# A nanobody against Bifidobacteriaceae thioredoxin

The starting design was a 116-residue nanobody (VHH), modelled with one framework face and its CDR3 loop against a thioredoxin from Bifidobacteriaceae. Every structure and binding outcome here was computed, and none was measured.

Target sequence: MAVIHASQEDFMSIVESNEIVFVDFWATWCGPCRSFGPIFESVSNNHPDIAFVKIDIDENQQIAEEAEIHSIPTIQVIKNGGLVWNHQGAITANDLELVVSKAKELVTDDDSED

Starting nanobody: QLQLVESGGGLVQAGGSLRLSCTASGSALGMGWFRQGPGKEREFVAYIDFGDGDTYYADSVKGRFTISRDNAKNTLYLQMNSLKSEDTAVYYCAANTYGNYVKFVWGKGTRVTVSS

A model of the two together, with the target as the first chain:
């Protein structure tokens, strides 16, 4: 699935309706964010089963505050509605692919096992 | 602690120009301008990265505003041309001291009023 530019109105619905969500918190004036954006999009094309979401923190200040964003770019991974990974800074495509693989392998609290 | 002092605000007619200045007491990784209009949230205006010199502008000001700096004087400028009434705001200088792009050191602001 291609990258979704989400806002206050649809972000929580996306989180609730997708098993795994990757979020790129960014702003237009952030140089590292602009460099990371194409990487995020490229990786998203390899994983149509995962929602890849971009949140512009200038346009979505409440989302950024609630997510406790203190640096951008920030990558958050949400699985079954719970935050499972939070990384400050841009990463390479190879590292982002590794994070995808680990997110798919992760067992979360929504399983009946516990 | 880093301190920022803005100047250059004032009253100007629509279509006019102003230049804002911001003097920093120390170093930062980049600096920018934000503004808060009446009844609005603070919004991004322009930013310059001190490492590579790249500049960034909000769509609403592109082609009209120019951000620049004088490294020797540790001073940031915002040249504002073709001013419109919607540019009326308090303009804040902001310094990216930690490289996080979220937590800035802020100046006290300088008021710009554009009359029609």
């Amino acid at each position: 699935m291609a990258v979704i530019h989400a806002s206050q109105e649809d972000f929580m619905s996306i989180v609730e309706s997708n098993e795994i969500v990757f979020v790129d918190f960014w702003a237009t004036w952030c140089g590292p964010c602009r460099s990371f954006g194409p990487i995020f999009e490229s990786v998203s094309n390899n994983h149509p089963d995962i929602a890849f979401v971009k949140i512009d923190i200038d346009e979505n200040q409440q989302i950024a505050e609630e997510a406790e964003i203190h640096s951008i770019p920030t990558i958050q991974v949400i699985k079954n509605g719970g935050l499972v990974w939070n990384h400050q800074g841009a990463i390479t495509a190879n590292d982002l692919e590794l994070v995808v693989s680990k997110a798919k392998e992760l067992v979360t609290d929504d399983d009946s096992e516990d | 602690q880093l301190q920022l002092v803005e100047s250059g605000g004032g009253l100007v007619q629509a279509g006019g120009s102003l230049r804002l200045s911001c003097t920093a007491s120390g170093s930062a990784l980049g600096m920018g301008w934000f503004r808060q209009g009446p009844g609005k949230e603070r919004e991004f205006v322009a930013y310059i990265d001190f490492g590579d010199g790249d500049t960034y502008y909000a769509d609403s000001v592109k082609g009209r505003f120019t951000i620049s700096r004088d490294n020797a004087k540790n001073t940031l400028y915002l040249q504002m041309n073709s001013l419109k009434s919607e540019d009326t705001a308090v303009y804040y200088c902001a310094a990216n001291t930690y490289g996080n792009y979220v937590k800035f050191v802020w100046g006290k602001g300088t008021r710009v009023t554009v009359s029609s």

Numbering is sequential along each chain and follows no antibody scheme. Binder residues Phe34, Phe44, Tyr47, Tyr56, Tyr101 and Phe104 gathered around target Trp29. In CDR3, Asn100 and Val102 lay along the target loop from His70 to Ile72, while framework Arg42 made a backbone hydrogen bond to target Gln61. Each variant was made from, and compared with, the template, meaning the best design at that point.

## The aromatic cluster and its surroundings

After p.Tyr47Ile, the binder was predicted to bind more loosely, and the mutation was dropped. Tyr47 had rested against target Trp29, whereas the isoleucine variant could not be placed reliably. A branched aliphatic side chain may be a poor substitute for a flat ring beside the indole.

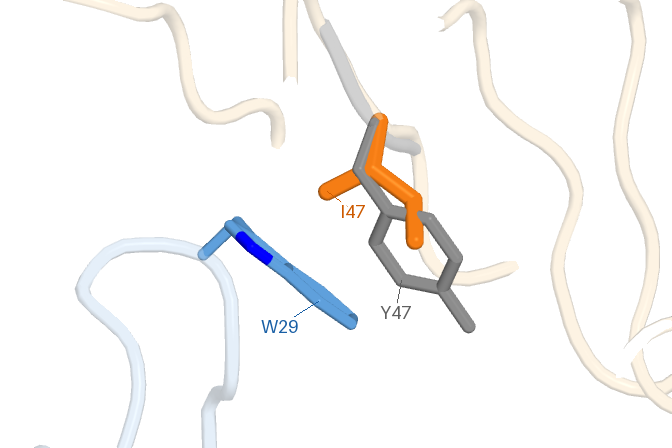
Close-up of p.Tyr47Ile laid onto the template's pose, with the old side chain in gray, the new one in orange and target Trp29 in blue. In every panel, a dashed line is a polar contact in that particular model; the text follows the consensus of the predictions, so the two can differ.

The prediction for p.Asp54Gly was a neutral change, and the template kept its aspartate. Neither residue made a lasting contact with the target, which probably explains why removing the charged side chain mattered so little.

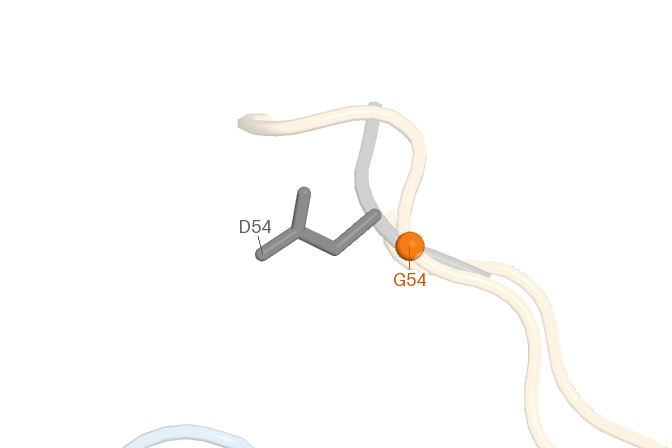
Close-up of p.Asp54Gly, with no target residue near enough to be drawn.

In the models, p.Tyr101Ala appeared to impair binding and was not kept. The tyrosine had covered target Trp29, Cys30, Pro32 and Ile72, and no dependable pose emerged with alanine. A methyl group would presumably leave much of that nonpolar patch bare.

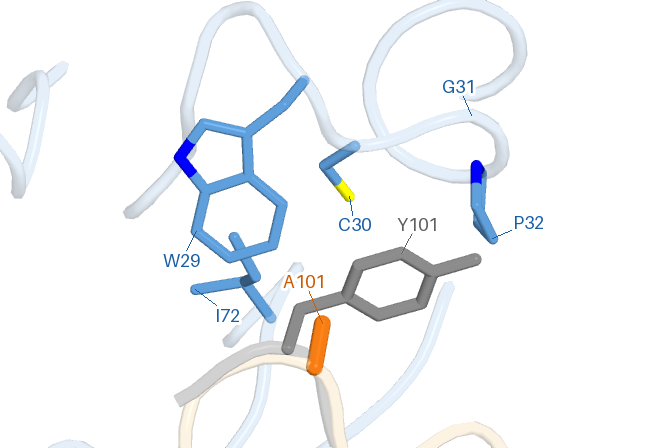
Close-up of p.Tyr101Ala with target Trp29, Cys30, Pro32 and Ile72.

Given p.Phe104Leu, the binder was predicted to bind the target far better, and this variant became the template. Both side chains pressed against target Trp29, so the contacts alone did not explain the gain. Leucine, still hydrophobic but smaller and more flexible, may have fitted more easily among the surrounding rings.

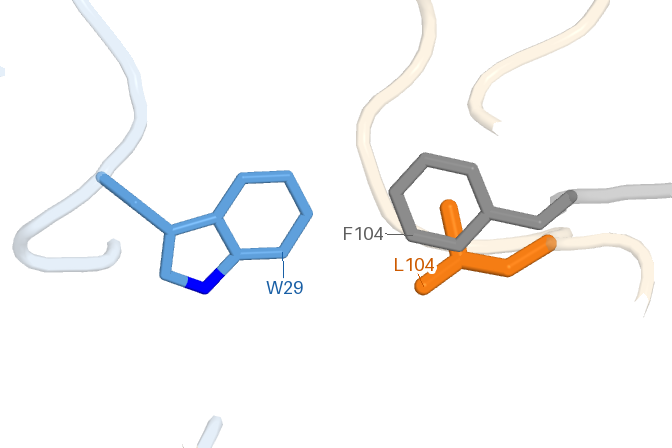
Close-up of p.Phe104Leu beside target Trp29.

## The Ser71 loop and the Trp29 patch

With p.Asn100Phe, the binder's modelled hold on the target loosened sharply, so Asn100 stayed. The asparagine had sat against target Ser71, with its backbone hydrogen-bonded to that of Ile72. The variant had no trustworthy pose, perhaps because a bulky, nonpolar ring disturbed this close approach of the two main chains.

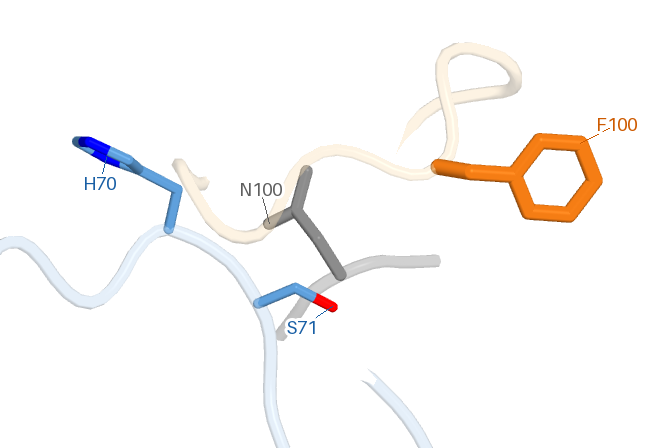
Close-up of p.Asn100Phe laid onto the template's pose, with target His70 and Ser71.

The predicted interface after p.Tyr56Arg was much less stable, and the mutation was discarded. Tyr56 had touched target Trp29 and Arg34, but with arginine the binder's position became uncertain. The swap removed a ring from beside the tryptophan and would bring a positive charge near another, either of which could have hurt.

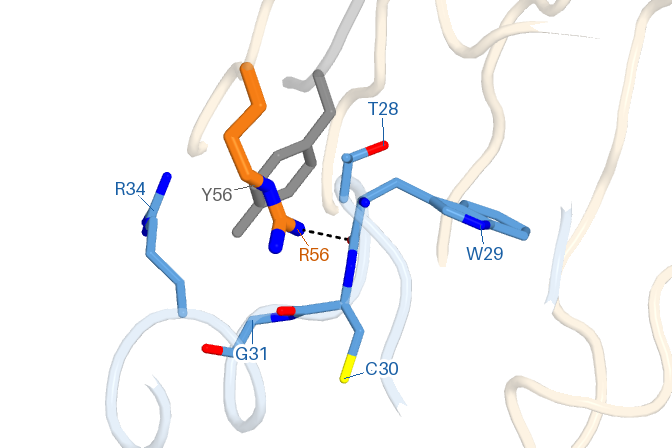
Close-up of p.Tyr56Arg with target Thr28 to Gly31 and Arg34.

After p.Tyr47His, binding was expected to be far looser, and the template was unchanged. Where tyrosine had met target Trp29, histidine gave no convincing arrangement. Taken with the isoleucine result, this suggested that the position needs a large aromatic surface, which the smaller, more polar imidazole does not supply.

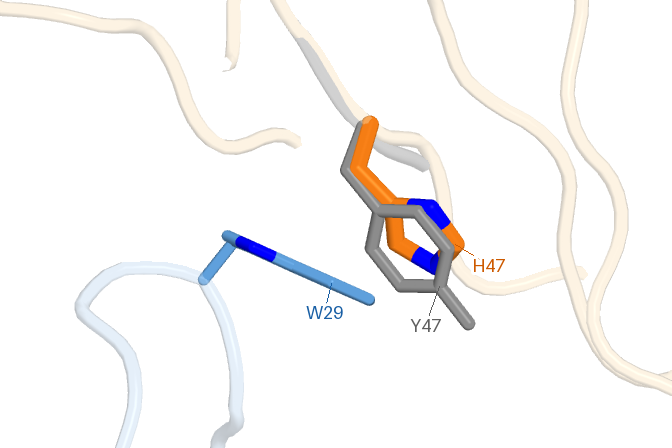
Close-up of p.Tyr47His laid onto the template's pose, with target Trp29.

## CDR3 between target Pro32 and Ile72

The computed outcome of p.Tyr101Arg was a large setback, so tyrosine was retained. Its contacts with target Trp29, Cys30, Pro32 and Ile72 gave way to an unsettled pose. Arginine has the length that alanine lacked, but its charged tip was probably ill suited to this nonpolar surface.

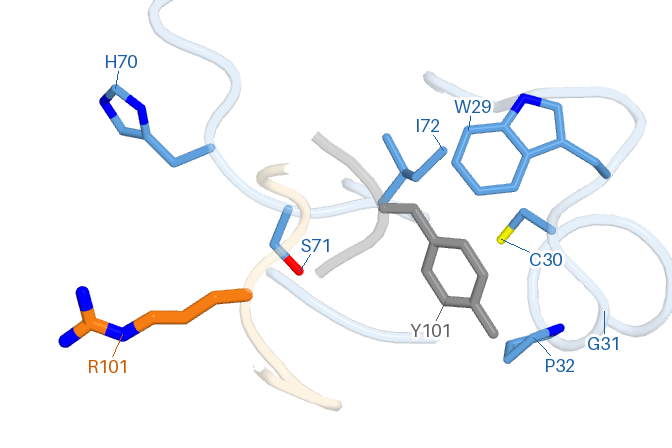
Close-up of p.Tyr101Arg laid onto the template's pose, with target Trp29 to Pro32 and His70 to Ile72.

The mutation p.Val102Phe appeared to impair predicted binding severely and was left behind. In the template, Val102 nestled against target Ile69, His70, Ser71 and Ile72. The phenylalanine variant could not be positioned with confidence, possibly because there was too little room for a ring along this loop.

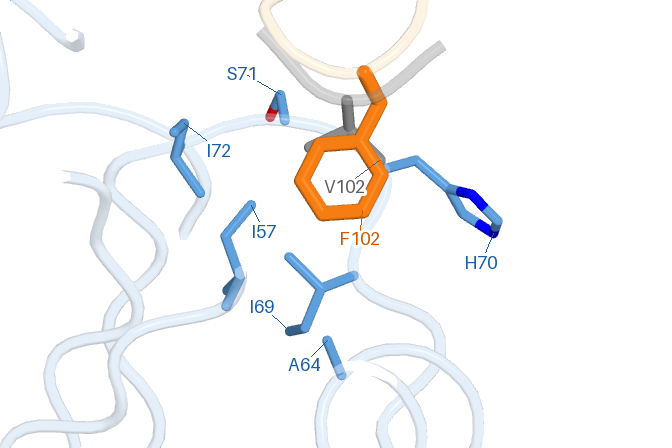
Close-up of p.Val102Phe with target Ile57, Ala64 and Ile69 to Ile72.

Given p.Tyr101Phe, the binder was expected to bind far worse, and the template stood. Phenylalanine reached the same target residues as tyrosine, namely Trp29, Cys30, Pro32 and Ile72, so the contacts left the loss unexplained. The missing hydroxyl may have mattered for solvation or for the shape of the loop.

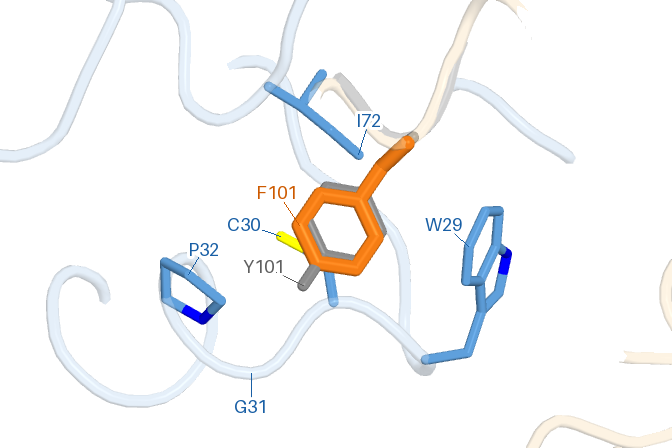
Close-up of p.Tyr101Phe with target Trp29, Cys30, Pro32 and Ile72.

With p.Val102Lys, the computed hold on the target weakened greatly, and valine remained. Its fit along target Ile69 to Ile72 was replaced by no clear binding mode. Lysine and phenylalanine differ in chemistry but both extend well beyond valine, which pointed to a preference for a compact side chain.

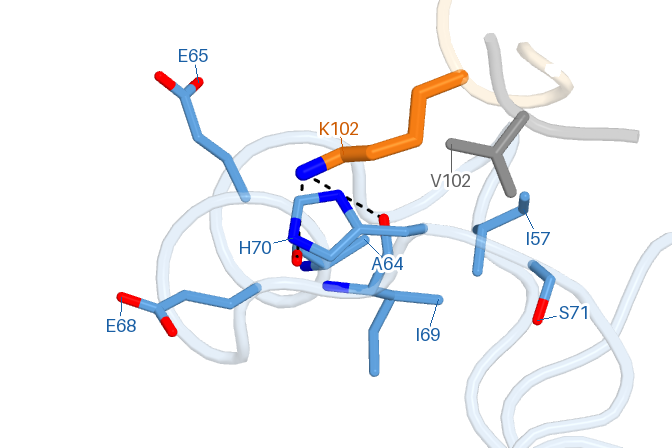
Close-up of p.Val102Lys with target Ile57, Ala64, Glu65 and Glu68 to Ser71.

The modelled interface after p.Asn100Ser was far less stable, and the mutation was not adopted. Asparagine's contact with target Ser71 and backbone bond to Ile72 could not be confirmed for serine, as the pose was unreliable. Since a small polar residue and a large nonpolar one both fared badly, asparagine may have supported a particular loop conformation.

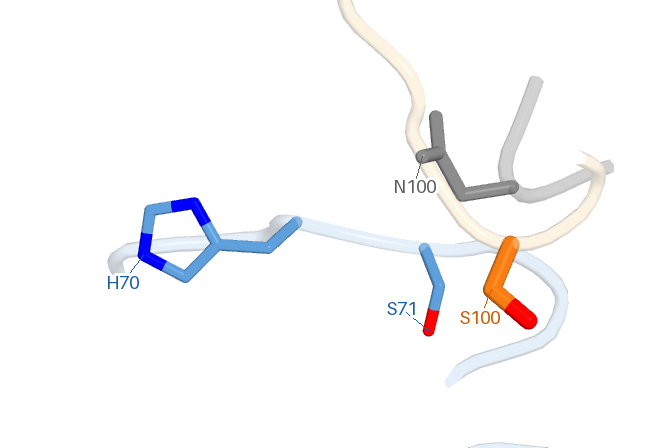
Close-up of p.Asn100Ser with target His70 and Ser71.

After p.Tyr101Asn, the binder was predicted to bind much more loosely, and the variant was set aside. Tyrosine had spanned target Trp29, Cys30, Pro32 and Ile72, while asparagine only grazed Trp29, His70 and Ser71. The binder also moved, taking its Phe34, Phe44 and Tyr56 off Trp29. Binder Phe34 now met target Asp58, Phe44 met Thr28 and Val102 met Ile57, but these contacts apparently did not compensate.

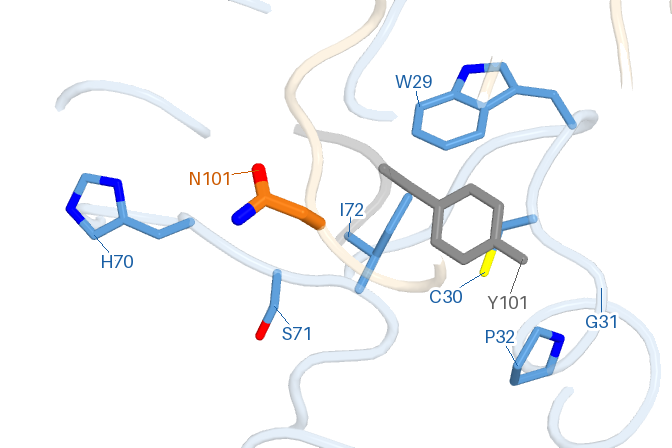
Close-up of p.Tyr101Asn with target Trp29 to Pro32 and His70 to Ile72.

## CDR3 and the adjoining framework

The prediction for p.Lys103Ala was an improvement, and this variant, still carrying Leu104, became the template. Lysine had leaned on target His70, whereas alanine sat against Ser71 in a shifted pose. Binder Asn100 lost its contact with target Ser71 and its backbone bond to Ile72, and binder Tyr101 left Trp29.

On the framework side, Glu41 came against target Gln61 and Arg42 regained its backbone hydrogen bond to that residue, although Glu41 also approached the like-charged target Glu65. Removing a long, charged side chain may have let the loop settle differently, but with so much rearranged, no single contact could be credited.

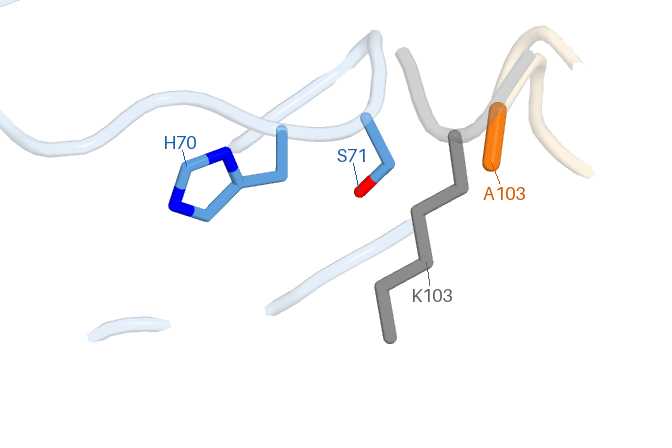
Close-up of p.Lys103Ala with the earlier binder laid onto the new pose, showing target His70 and Ser71.

In the models, p.Val102Tyr appeared to impair binding greatly and was rejected. In the shifted template, Val102 lay against target Trp29 and Cys30 and had taken over the main-chain hydrogen bond to Ile72. Tyrosine yielded no well-defined pose, again suggesting that larger side chains crowd this position.

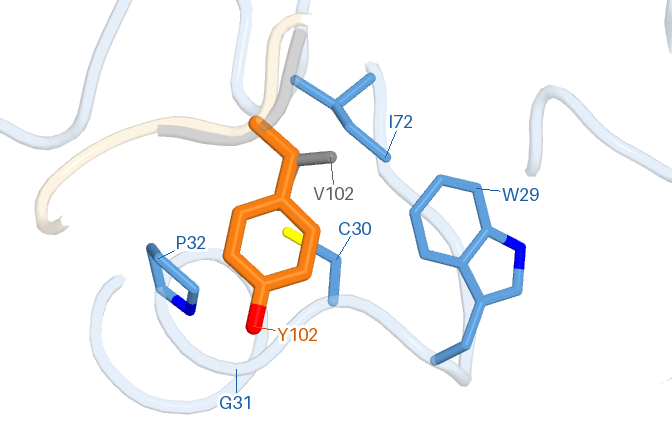
Close-up of p.Val102Tyr with target Trp29, Cys30, Pro32 and Ile72.

When this template was given p.Tyr47Ile, it was predicted to bind far worse, so Tyr47 was kept. The tyrosine still bordered target Trp29, and isoleucine once more left the binder's placement in doubt. The apparent need for a broad ring had survived the changes in CDR3.

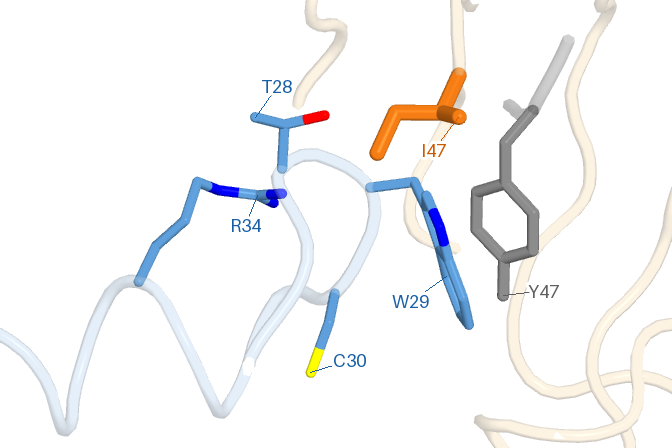
Close-up of p.Tyr47Ile with target Thr28, Trp29, Cys30 and Arg34.

With p.Leu104Ser, the binder's predicted hold loosened greatly, and leucine stayed. Leu104 had pressed on target Trp29, and the serine variant found no reliable fit. Shrinking this side chain was therefore not helpful in itself, and the position probably needs enough hydrophobic surface to cover part of the indole.

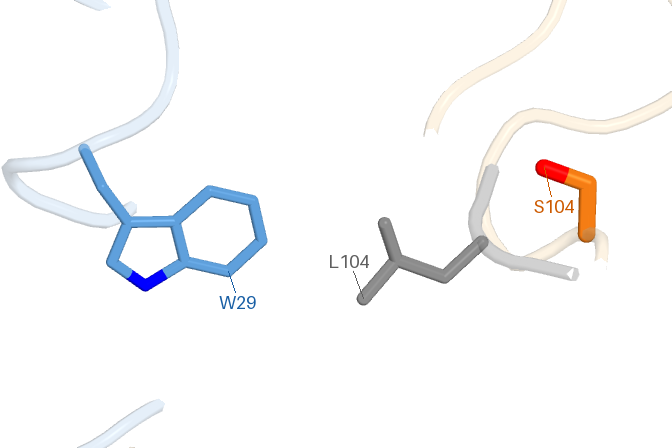
Close-up of p.Leu104Ser laid onto the template's pose, with target Trp29.

The computed interface after p.Tyr101Lys was much less stable, leaving the template as it was. Tyr101 now rested on target Ser71 and Gln88, while lysine produced no credible pose. Even among these more polar neighbours, a flexible, charged chain seemed unable to replace the phenol ring.

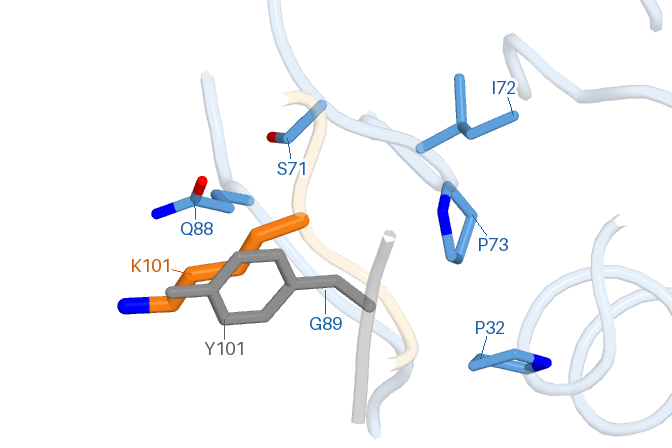
Close-up of p.Tyr101Lys laid onto the template's pose, with target Pro32, Ser71 to Pro73, Gln88 and Gly89.

## The whole interface

The best design was p.Lys103Ala/p.Phe104Leu, which was predicted to bind far better than the starting nanobody. Its interface was modelled with moderate confidence.

Final nanobody: QLQLVESGGGLVQAGGSLRLSCTASGSALGMGWFRQGPGKEREFVAYIDFGDGDTYYADSVKGRFTISRDNAKNTLYLQMNSLKSEDTAVYYCAANTYGNYVALVWGKGTRVTVSS

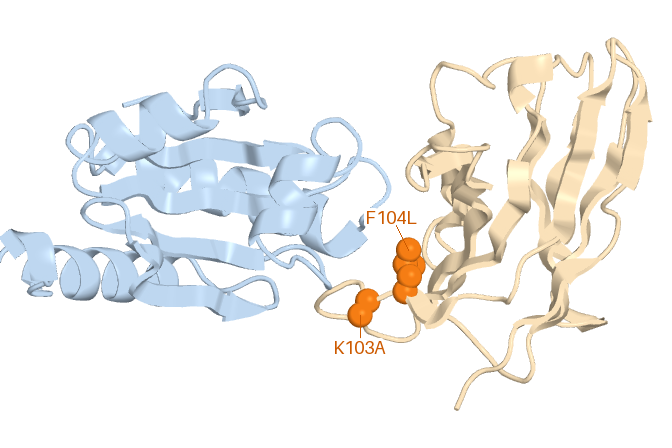
The whole final complex, with the target in pale blue, the binder in pale orange and the side chains of p.Lys103Ala/p.Phe104Leu as orange spheres.

Above all, the predictions favored a hydrophobic enclosure for target Trp29, formed in the final design by binder Phe34, Phe44, Tyr47, Tyr56, Val102 and Leu104. Tyrosine was preferred to the replacements tried at 47 and 56, and leucine to both phenylalanine and serine at 104. Around this core, target Arg34 made a salt bridge with binder Asp49 and a hydrogen bond with Tyr56, and binder Glu41 and Arg42 met target Gln61. Positions 34, 41, 42, 44 and 49 of the binder were never varied, so their roles rest on the structures alone.

In CDR3, the models favored asparagine at 100, which ended up hydrogen-bonded to the backbone of target Ala90, and tyrosine, hydroxyl included, at 101. They preferred a compact valine at 102, where the main chain paired with target Ile72, and alanine over lysine at 103. The changes they disfavored were smaller or nonaromatic residues at 47, extra bulk at 102, a small polar residue at 104, positive charge at 56, 101 or 102, and every replacement tried for Asn100 or Tyr101.